# A Nanobody Against a Heavy Metal-Binding Protein

An arginine projects from a loop between a helix and a strand of the target, a heavy metal-binding protein from Bacillota. Its long side chain offers both a surface for packing and a positive charge. The starting nanobody meets it with CDR2 and the framework, while CDR3 reaches toward the neighbouring strands.

Target sequence: MQKRVFQLNPLSCPTCAKKIETVLLKVDGVESAEVSFTSSKVNVAFEDTVDVTVLIDRIHRLGYRVLESKKA

Starting nanobody: QVKLEESGGGLVQAGGSLRLSCAASGSISSITLYGWFRQAPGKEREFVADILTRSGYTYYADSVKGRFTIYRDNYKNTVYLQMNSLKPEDTAVYYCNARNYYEGLSYWGQGTQVTVSS

Structure prediction before any mutation:
Amino acid sequence: MQKRVFQLNPLSCPTCAKKIETVLLKVDGVESAEVSFTSSKVNVAFEDTVDVTVLIDRIHRLGYRVLESKKA
Amino acid sequence: QVKLEESGGGLVQAGGSLRLSCAASGSISSITLYGWFRQAPGKEREFVADILTRSGYTYYADSVKGRFTIYRDNYKNTVYLQMNSLKPEDTAVYYCNARNYYEGLSYWGQGTQVTVSS
């Protein structure tokens, strides 16, 4: 089980945070996804079999840029 | 250690085209994303385009969508930015960026100047 914090570009609306959470939770092996609107950070926990770049891809496809990826 | 070298910048008239190149060398197998940013004098550096190395998914800033194309050469360690229908507001220093999302590392080139005259 890995935990990551992604720093995004500033989110423009609170519903954007929920959309990101929903998309990440649909990825097989993601256990939790919590997005802070105010800090524009994504806290995600996932099984070791999940490639972190799959999660990045999903965020990028929604139009948000991942600026930093930090192990938590 | 990753080194990025940009080339292909220059002076071009509005409506013209240029292709920028970014040659990557070093520990590049761990690079997960390549991107282009630009910075005009007196302005903040801004995102232009990026490409994920595994999926090939591309994304563009609204200001360049439909005019610029980012792509990679699979047998060269080179990422390109094809810039068409250039405007004076595209004038900037263009920087290549590479990211390793596994380790949280980011690398930048020295930049290449693009000047678009009216």

Every structure and binding outcome here is computed, and none is measured. Numbering is sequential along each chain and follows no antibody scheme. Each candidate is made from, and compared with, the parent sequence, meaning the best design so far.

## CDR3 and the neighbouring CDR1

The first candidate is Arg99Leu + Gly104Leu, in CDR3. Binder Arg99 lies against target Leu67 and hydrogen bonds to its backbone, while Gly104 grazes target Ser69. Predicted binding is much weaker. The nanobody cannot be placed reliably, so contacts offer no explanation, and the two mutations cannot be judged separately.

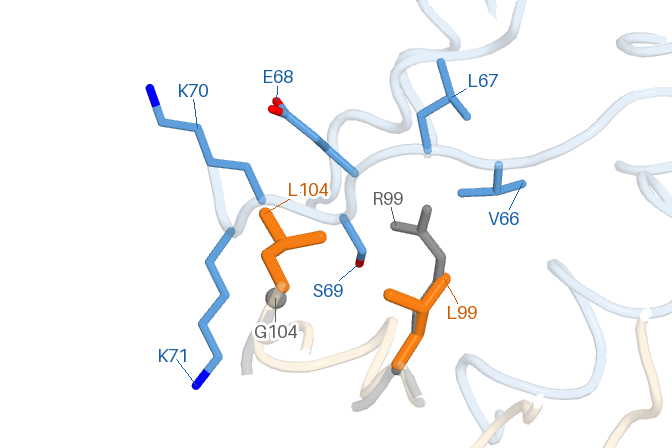
Arg99Leu + Gly104Leu is laid onto the parent's pose beside target Val66 through Lys71, with old side chains gray, new ones orange and target residues blue. These views use one predicted model apiece and draw its polar contacts as dashes; the discussion ignores those that don't recur across predictions.

Leu33Ile changes a CDR1 residue that only brushes target His60. The predicted effect is strongly negative. Isoleucine keeps that faint contact, and binder Tyr59 gains a hydrogen bond to the backbone of target Gly63. These contacts do not explain the loss, though branching nearer the backbone might disturb the loop.

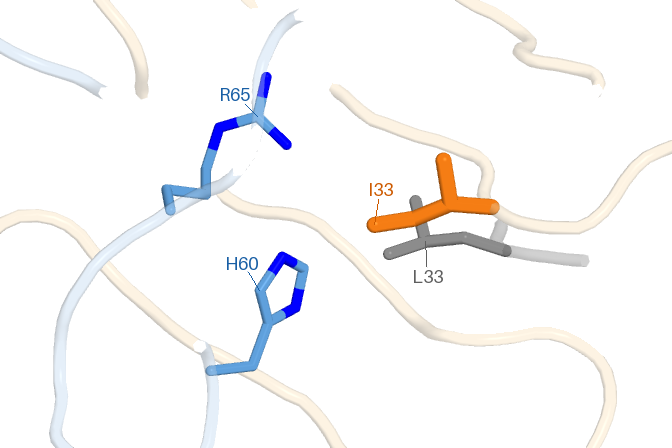
Leu33Ile is shown with target His60 and Arg65.

Gly104Met puts a long, flexible side chain where glycine skims target Ser69. This candidate is expected to be a much weaker binder. Methionine reaches target Arg4, Ser69 and Lys70, but binder Tyr101 loses its backbone hydrogen bond to Ser69, and binder Arg99 sits near the like-charged target Arg65. The added bulk probably shifts CDR3.

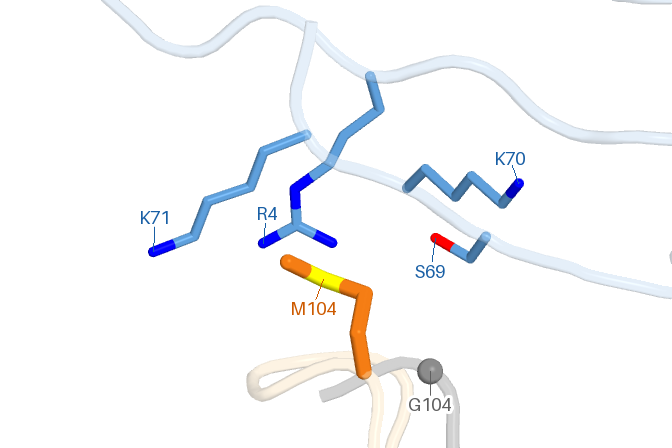
Gly104Met appears beside target Arg4, Ser69 and Lys70.

Tyr102Ser shrinks a CDR3 residue that covers target Asp51, Val52 and Thr53, hydrogen bonds to Asp51, and bonds through its backbone to target Arg4. Predicted binding is greatly reduced. No dependable pose emerges, but a plausible reading is that serine's hydroxyl cannot replace the reach and surface of tyrosine.

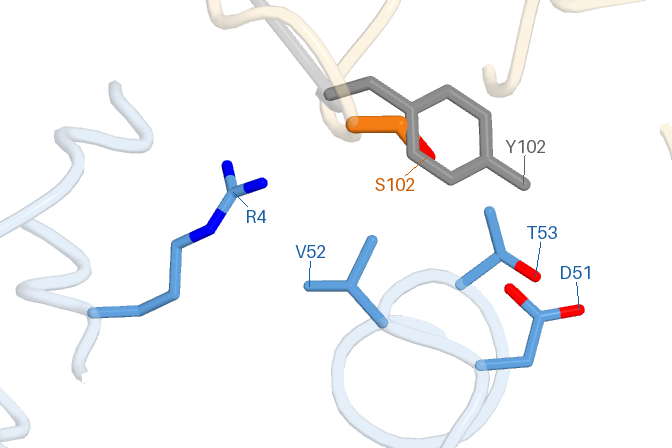
Tyr102Ser is drawn with target Arg4, Asp51, Val52 and Thr53.

## Around the target helix

In Leu33Val + Leu52Tyr, the binder's Leu33 starts at the edge of target His60, and its Leu52, in CDR2, rests on target Asp57. Predicted binding is weaker. Tyr52 hydrogen bonds to His60, while Val33 makes no lasting contact. Binder Tyr59 leaves target Gly63, and binder Arg99 loses its bond to the target Leu67 backbone. These losses may outweigh the new bond, and either mutation could be responsible.

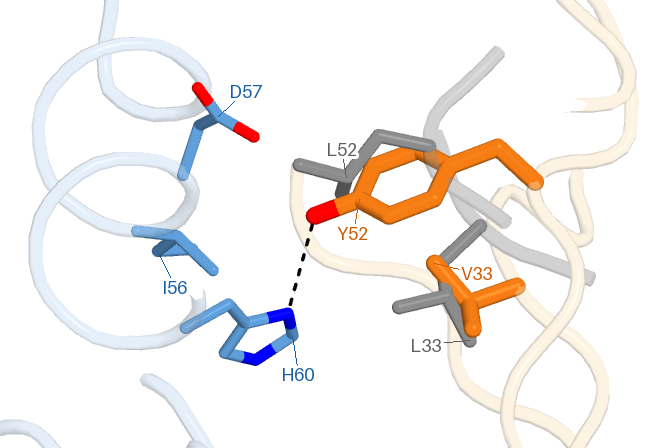
Leu33Val + Leu52Tyr is shown with target Ile56, Asp57 and His60.

Ile28Val + Tyr57Phe alters a CDR1 residue without a persistent target contact and a CDR2 ring lying against target Arg61. The pair is expected to enhance affinity, and it becomes the parent sequence. Val28 still has no regular partner, while Phe57 touches target His60 as well as Arg61. Broader packing may help, but this comparison cannot divide the credit.

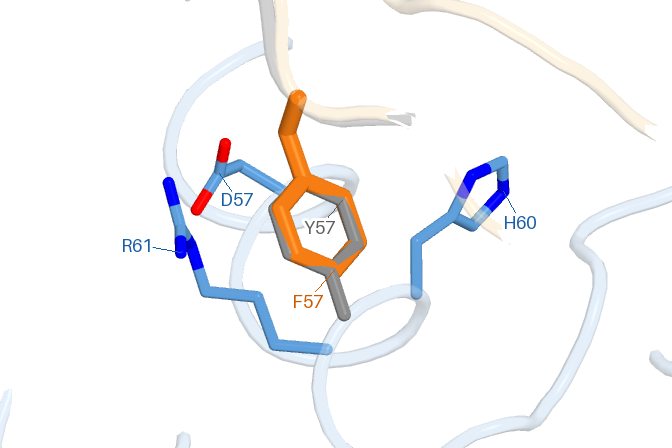
Tyr57Phe appears with target Asp57, His60 and Arg61.

Tyr101Val replaces a CDR3 ring that sits against target Ile56 and Val66. This tyrosine hydrogen bonds to target His60 and the Val66 backbone, and its own backbone bonds to target Arg4 and Ser69. The predicted effect is large and negative. Valine retains only the Arg4 bond and Ile56 packing, and binder Asp50 and Arg99 lose their packing on target Arg65 and Leu67, respectively. Valine seems too short to span helix and strand.

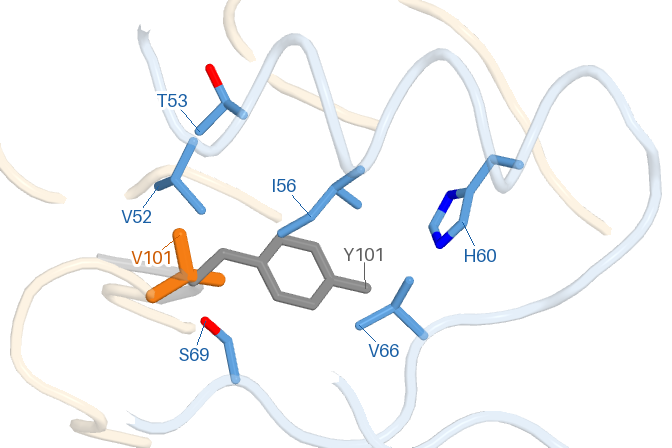
Tyr101Val is drawn among target Ile56, His60, Val66 and Ser69.

Leu33Glu + Leu52Asn puts polar groups in place of the binder leucines that graze target His60 and rest on target Asp57. The candidate is expected to be a far weaker binder. Its placement is uncertain, so any reason is tentative: polar side chains may be costly where they are partly shielded from water.

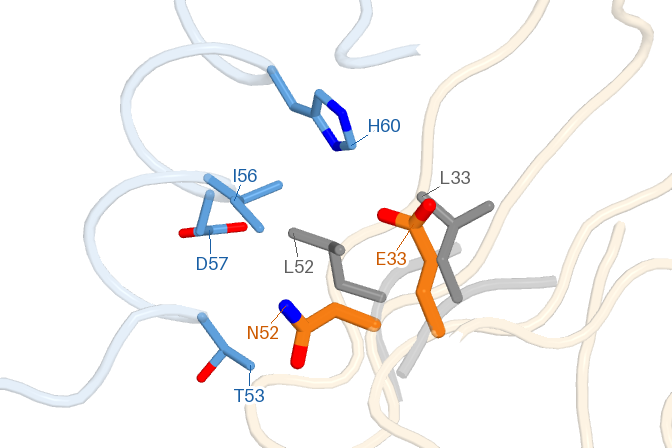
Leu33Glu + Leu52Asn is shown near target Thr53, Ile56, Asp57 and His60.

## The target loop and adjoining strand

Gly104Met returns on the current parent sequence, where glycine still makes only glancing contact with target Ser69. Predicted binding is again much weaker. Methionine presses against Ser69, but binder Tyr101 loses its bond to target His60, and binder Asp50 and Arg99 lose packing on target Arg65 and Leu67. A local gain apparently unsettles the wider interface.

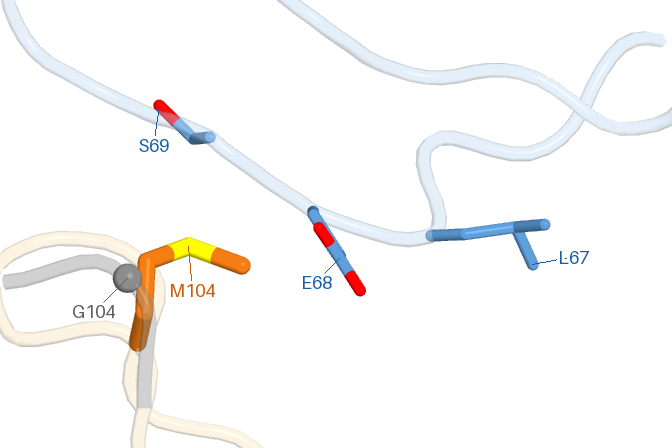
Gly104Met appears beside target Leu67, Glu68 and Ser69.

Tyr59Leu exchanges a CDR2 ring lying across target Gly63 and Arg65 for a smaller aliphatic side chain. Predicted binding is improved, and the mutation is carried forward. Leucine contacts target His60 and Gly63. Binder Asp50 gives up its packing and salt bridge with Arg65 to lie against His60 and hydrogen bond to it, while binder Tyr101 loses its own His60 bond. A closer fit around the histidine may be worth more than the salt bridge.

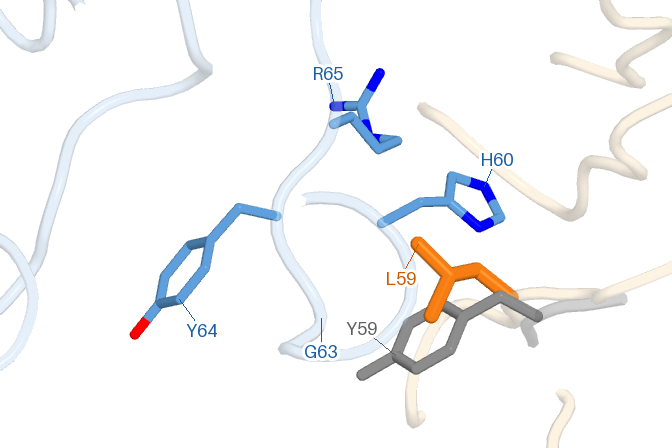
Tyr59Leu is drawn with target His60, Gly63, Tyr64 and Arg65.

Arg99Tyr removes the charge from the binder residue that touches target Leu67 and bonds to its backbone. The predicted effect is positive, so Tyr99 joins the parent sequence. It hydrogen bonds to the backbone of target Ser69 instead. Tyrosine probably suits this spot because it holds the strand without bringing positive charge near target Arg65.

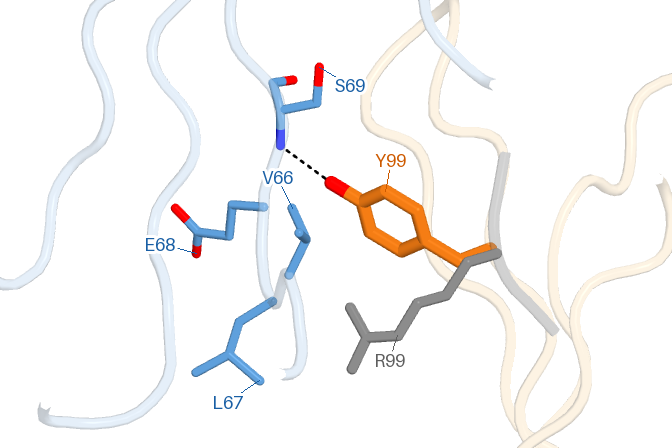
Arg99Tyr is shown along target Val66, Leu67, Glu68 and Ser69.

Leu59Tyr restores the original ring where the binder's leucine meets target His60 and Gly63. This reversal is expected to reduce affinity. Tyrosine again covers target Gly63 and Arg65, and binder Asp50 leaves His60 to recover its Arg65 salt bridge. The result supports the inference that the arrangement around the histidine is the more favorable one.

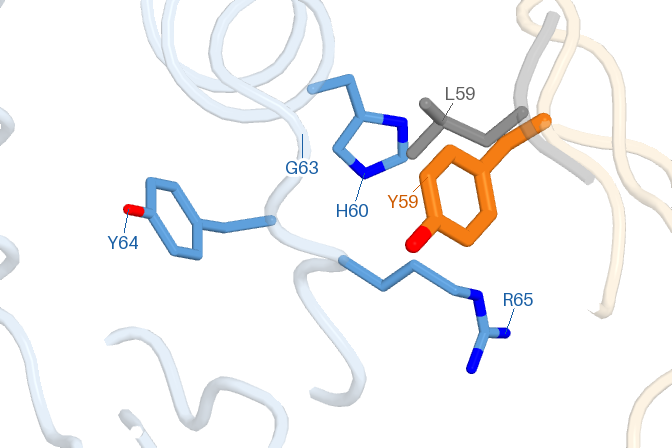
Leu59Tyr appears with target His60, Gly63, Tyr64 and Arg65.

## CDR2 and CDR3 across helix and strand

Phe57Tyr + Gly104Leu changes the binder ring on target His60 and Arg61 together with the glycine skirting target Ser69. Predicted binding is sharply reduced. Tyr57 keeps the same partners, and Leu104 leans on Ser69. Binder Tyr102 gains a hydrogen bond to target Thr53, but the backbones of binder Tyr101 and Tyr102 lose their bonds to target Ser69 and Arg4, respectively. This suggests a displaced CDR3, although the pair alone cannot establish the cause.

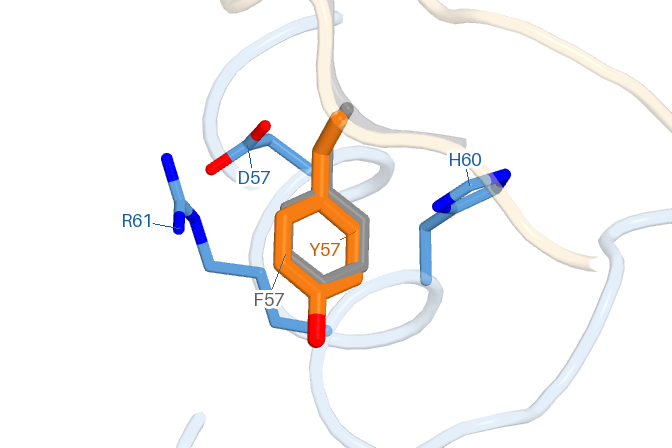
Phe57Tyr is drawn beside target Asp57, His60 and Arg61.

Tyr101Val is now made in a parent whose tyrosine contacts target Ile56 and Val66, with hydrogen bonds to target Arg4, Ser69 and the Val66 backbone. The candidate is expected to be a much weaker binder. Valine again keeps only Arg4 and Ile56, and binder Arg54 slips off target Thr53. New contacts from binder Leu59 to target Arg65 and binder Tyr99 to target Glu68 apparently cannot compensate for the missing ring.

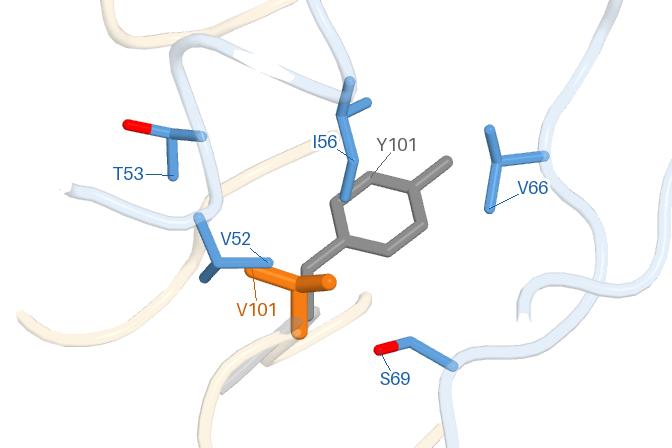
Tyr101Val is shown with target Val52, Thr53, Ile56, Val66 and Ser69.

Leu52Tyr enlarges a binder residue now nestled against target Asp57 and His60. Predicted binding is far weaker. There is no trustworthy pose to interpret, but the ring may be too large for the space beside the helix.

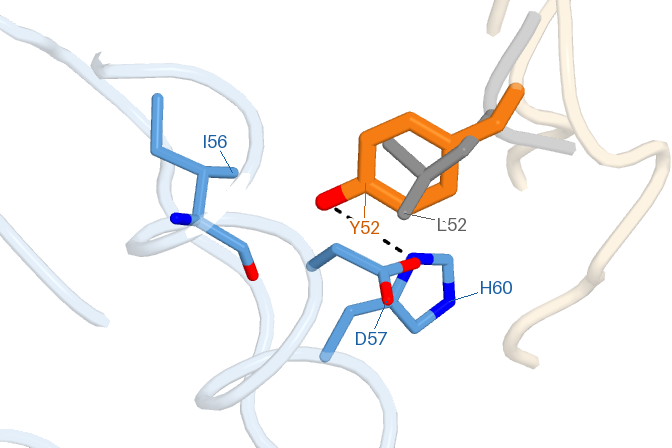
Leu52Tyr appears near target Ile56, Asp57 and His60.

Tyr99Glu introduces a negative charge where the binder's tyrosine bonds to the backbone of target Ser69. The predicted effect is negative. That bond disappears, and both Glu99 and binder Asp50 form salt bridges with target Arg65. Binder Leu33 and Phe37 gain contact with target Arg65 and Leu67, respectively, while binder Arg54 leaves target Thr53. Charge pairing may not repay the lost bond and the cost of stripping water from the charges.

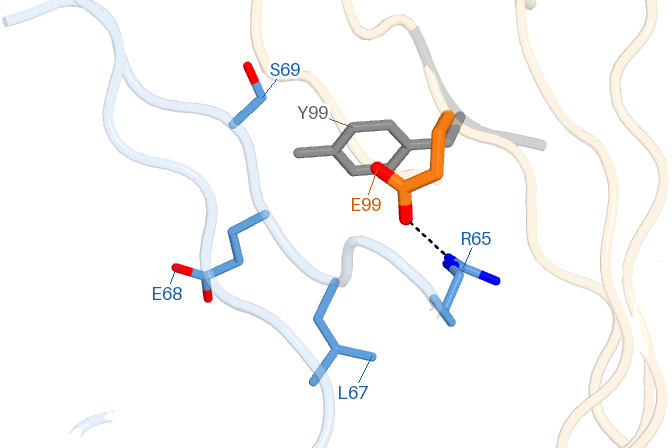
Tyr99Glu is drawn with target Arg65, Leu67, Glu68 and Ser69.

Phe57Tyr alone returns a hydroxyl to the binder ring resting on target His60 and Arg61. Predicted binding is essentially unchanged, and the parent sequence keeps Phe57. Tyrosine has the same partners, so the hydroxyl seems unimportant here. This points to Gly104Leu as the source of the loss in Phe57Tyr + Gly104Leu, and it cautions against crediting Phe57 for the gain from Ile28Val + Tyr57Phe.

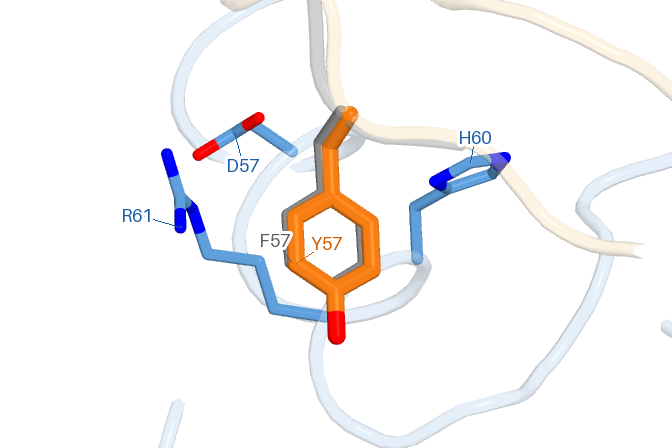
Phe57Tyr is shown with target Asp57, His60 and Arg61.

## The whole interface

The best design carries Ile28Val + Tyr57Phe + Tyr59Leu + Arg99Tyr. It is expected to be a much stronger binder than the starting nanobody, and its interface is modelled with confidence.

Final nanobody: QVKLEESGGGLVQAGGSLRLSCAASGSVSSITLYGWFRQAPGKEREFVADILTRSGFTLYADSVKGRFTIYRDNYKNTVYLQMNSLKPEDTAVYYCNAYNYYEGLSYWGQGTQVTVSS

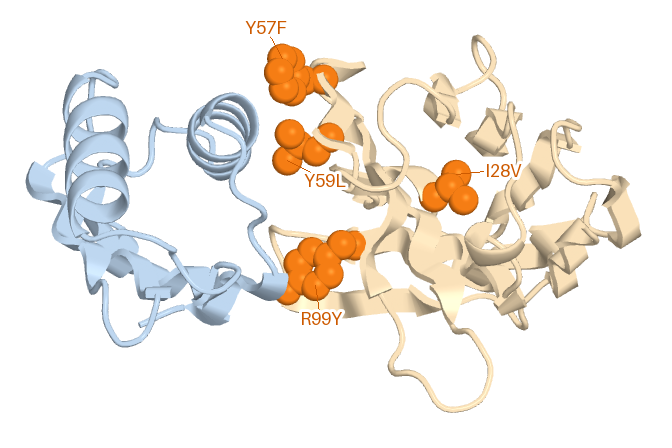
The whole complex shows the target in pale blue and the binder in pale orange, with side chains that differ from the start as orange spheres.

In CDR3, the predictions favor tyrosines that combine reach with hydrogen bonding. Binder Tyr101 spans target Ile56 and Val66, Tyr102 covers target Asp51 through Thr53, and both hold target Arg4 through their backbones. At binder position 99, a neutral tyrosine bonded to the target Ser69 backbone is preferred to arginine or glutamate.

Around target His60, the predictions favor leucines at binder positions 52 and 59, a hydrogen bond from binder Asp50, and either phenylalanine or tyrosine at position 57. The model also has binder Arg54 paired with target Asp51 and framework Phe37 and Phe47 against target Arg65, although no candidate tests these residues.

The changes to avoid, by these predictions, are shrinking binder Tyr101 or Tyr102, adding bulk at Gly104 or Leu52, and replacing Leu33, even with isoleucine. Salt bridges to target Arg65 appear not to be worth sacrificing the fit around His60 or the hydrogen bond to the strand.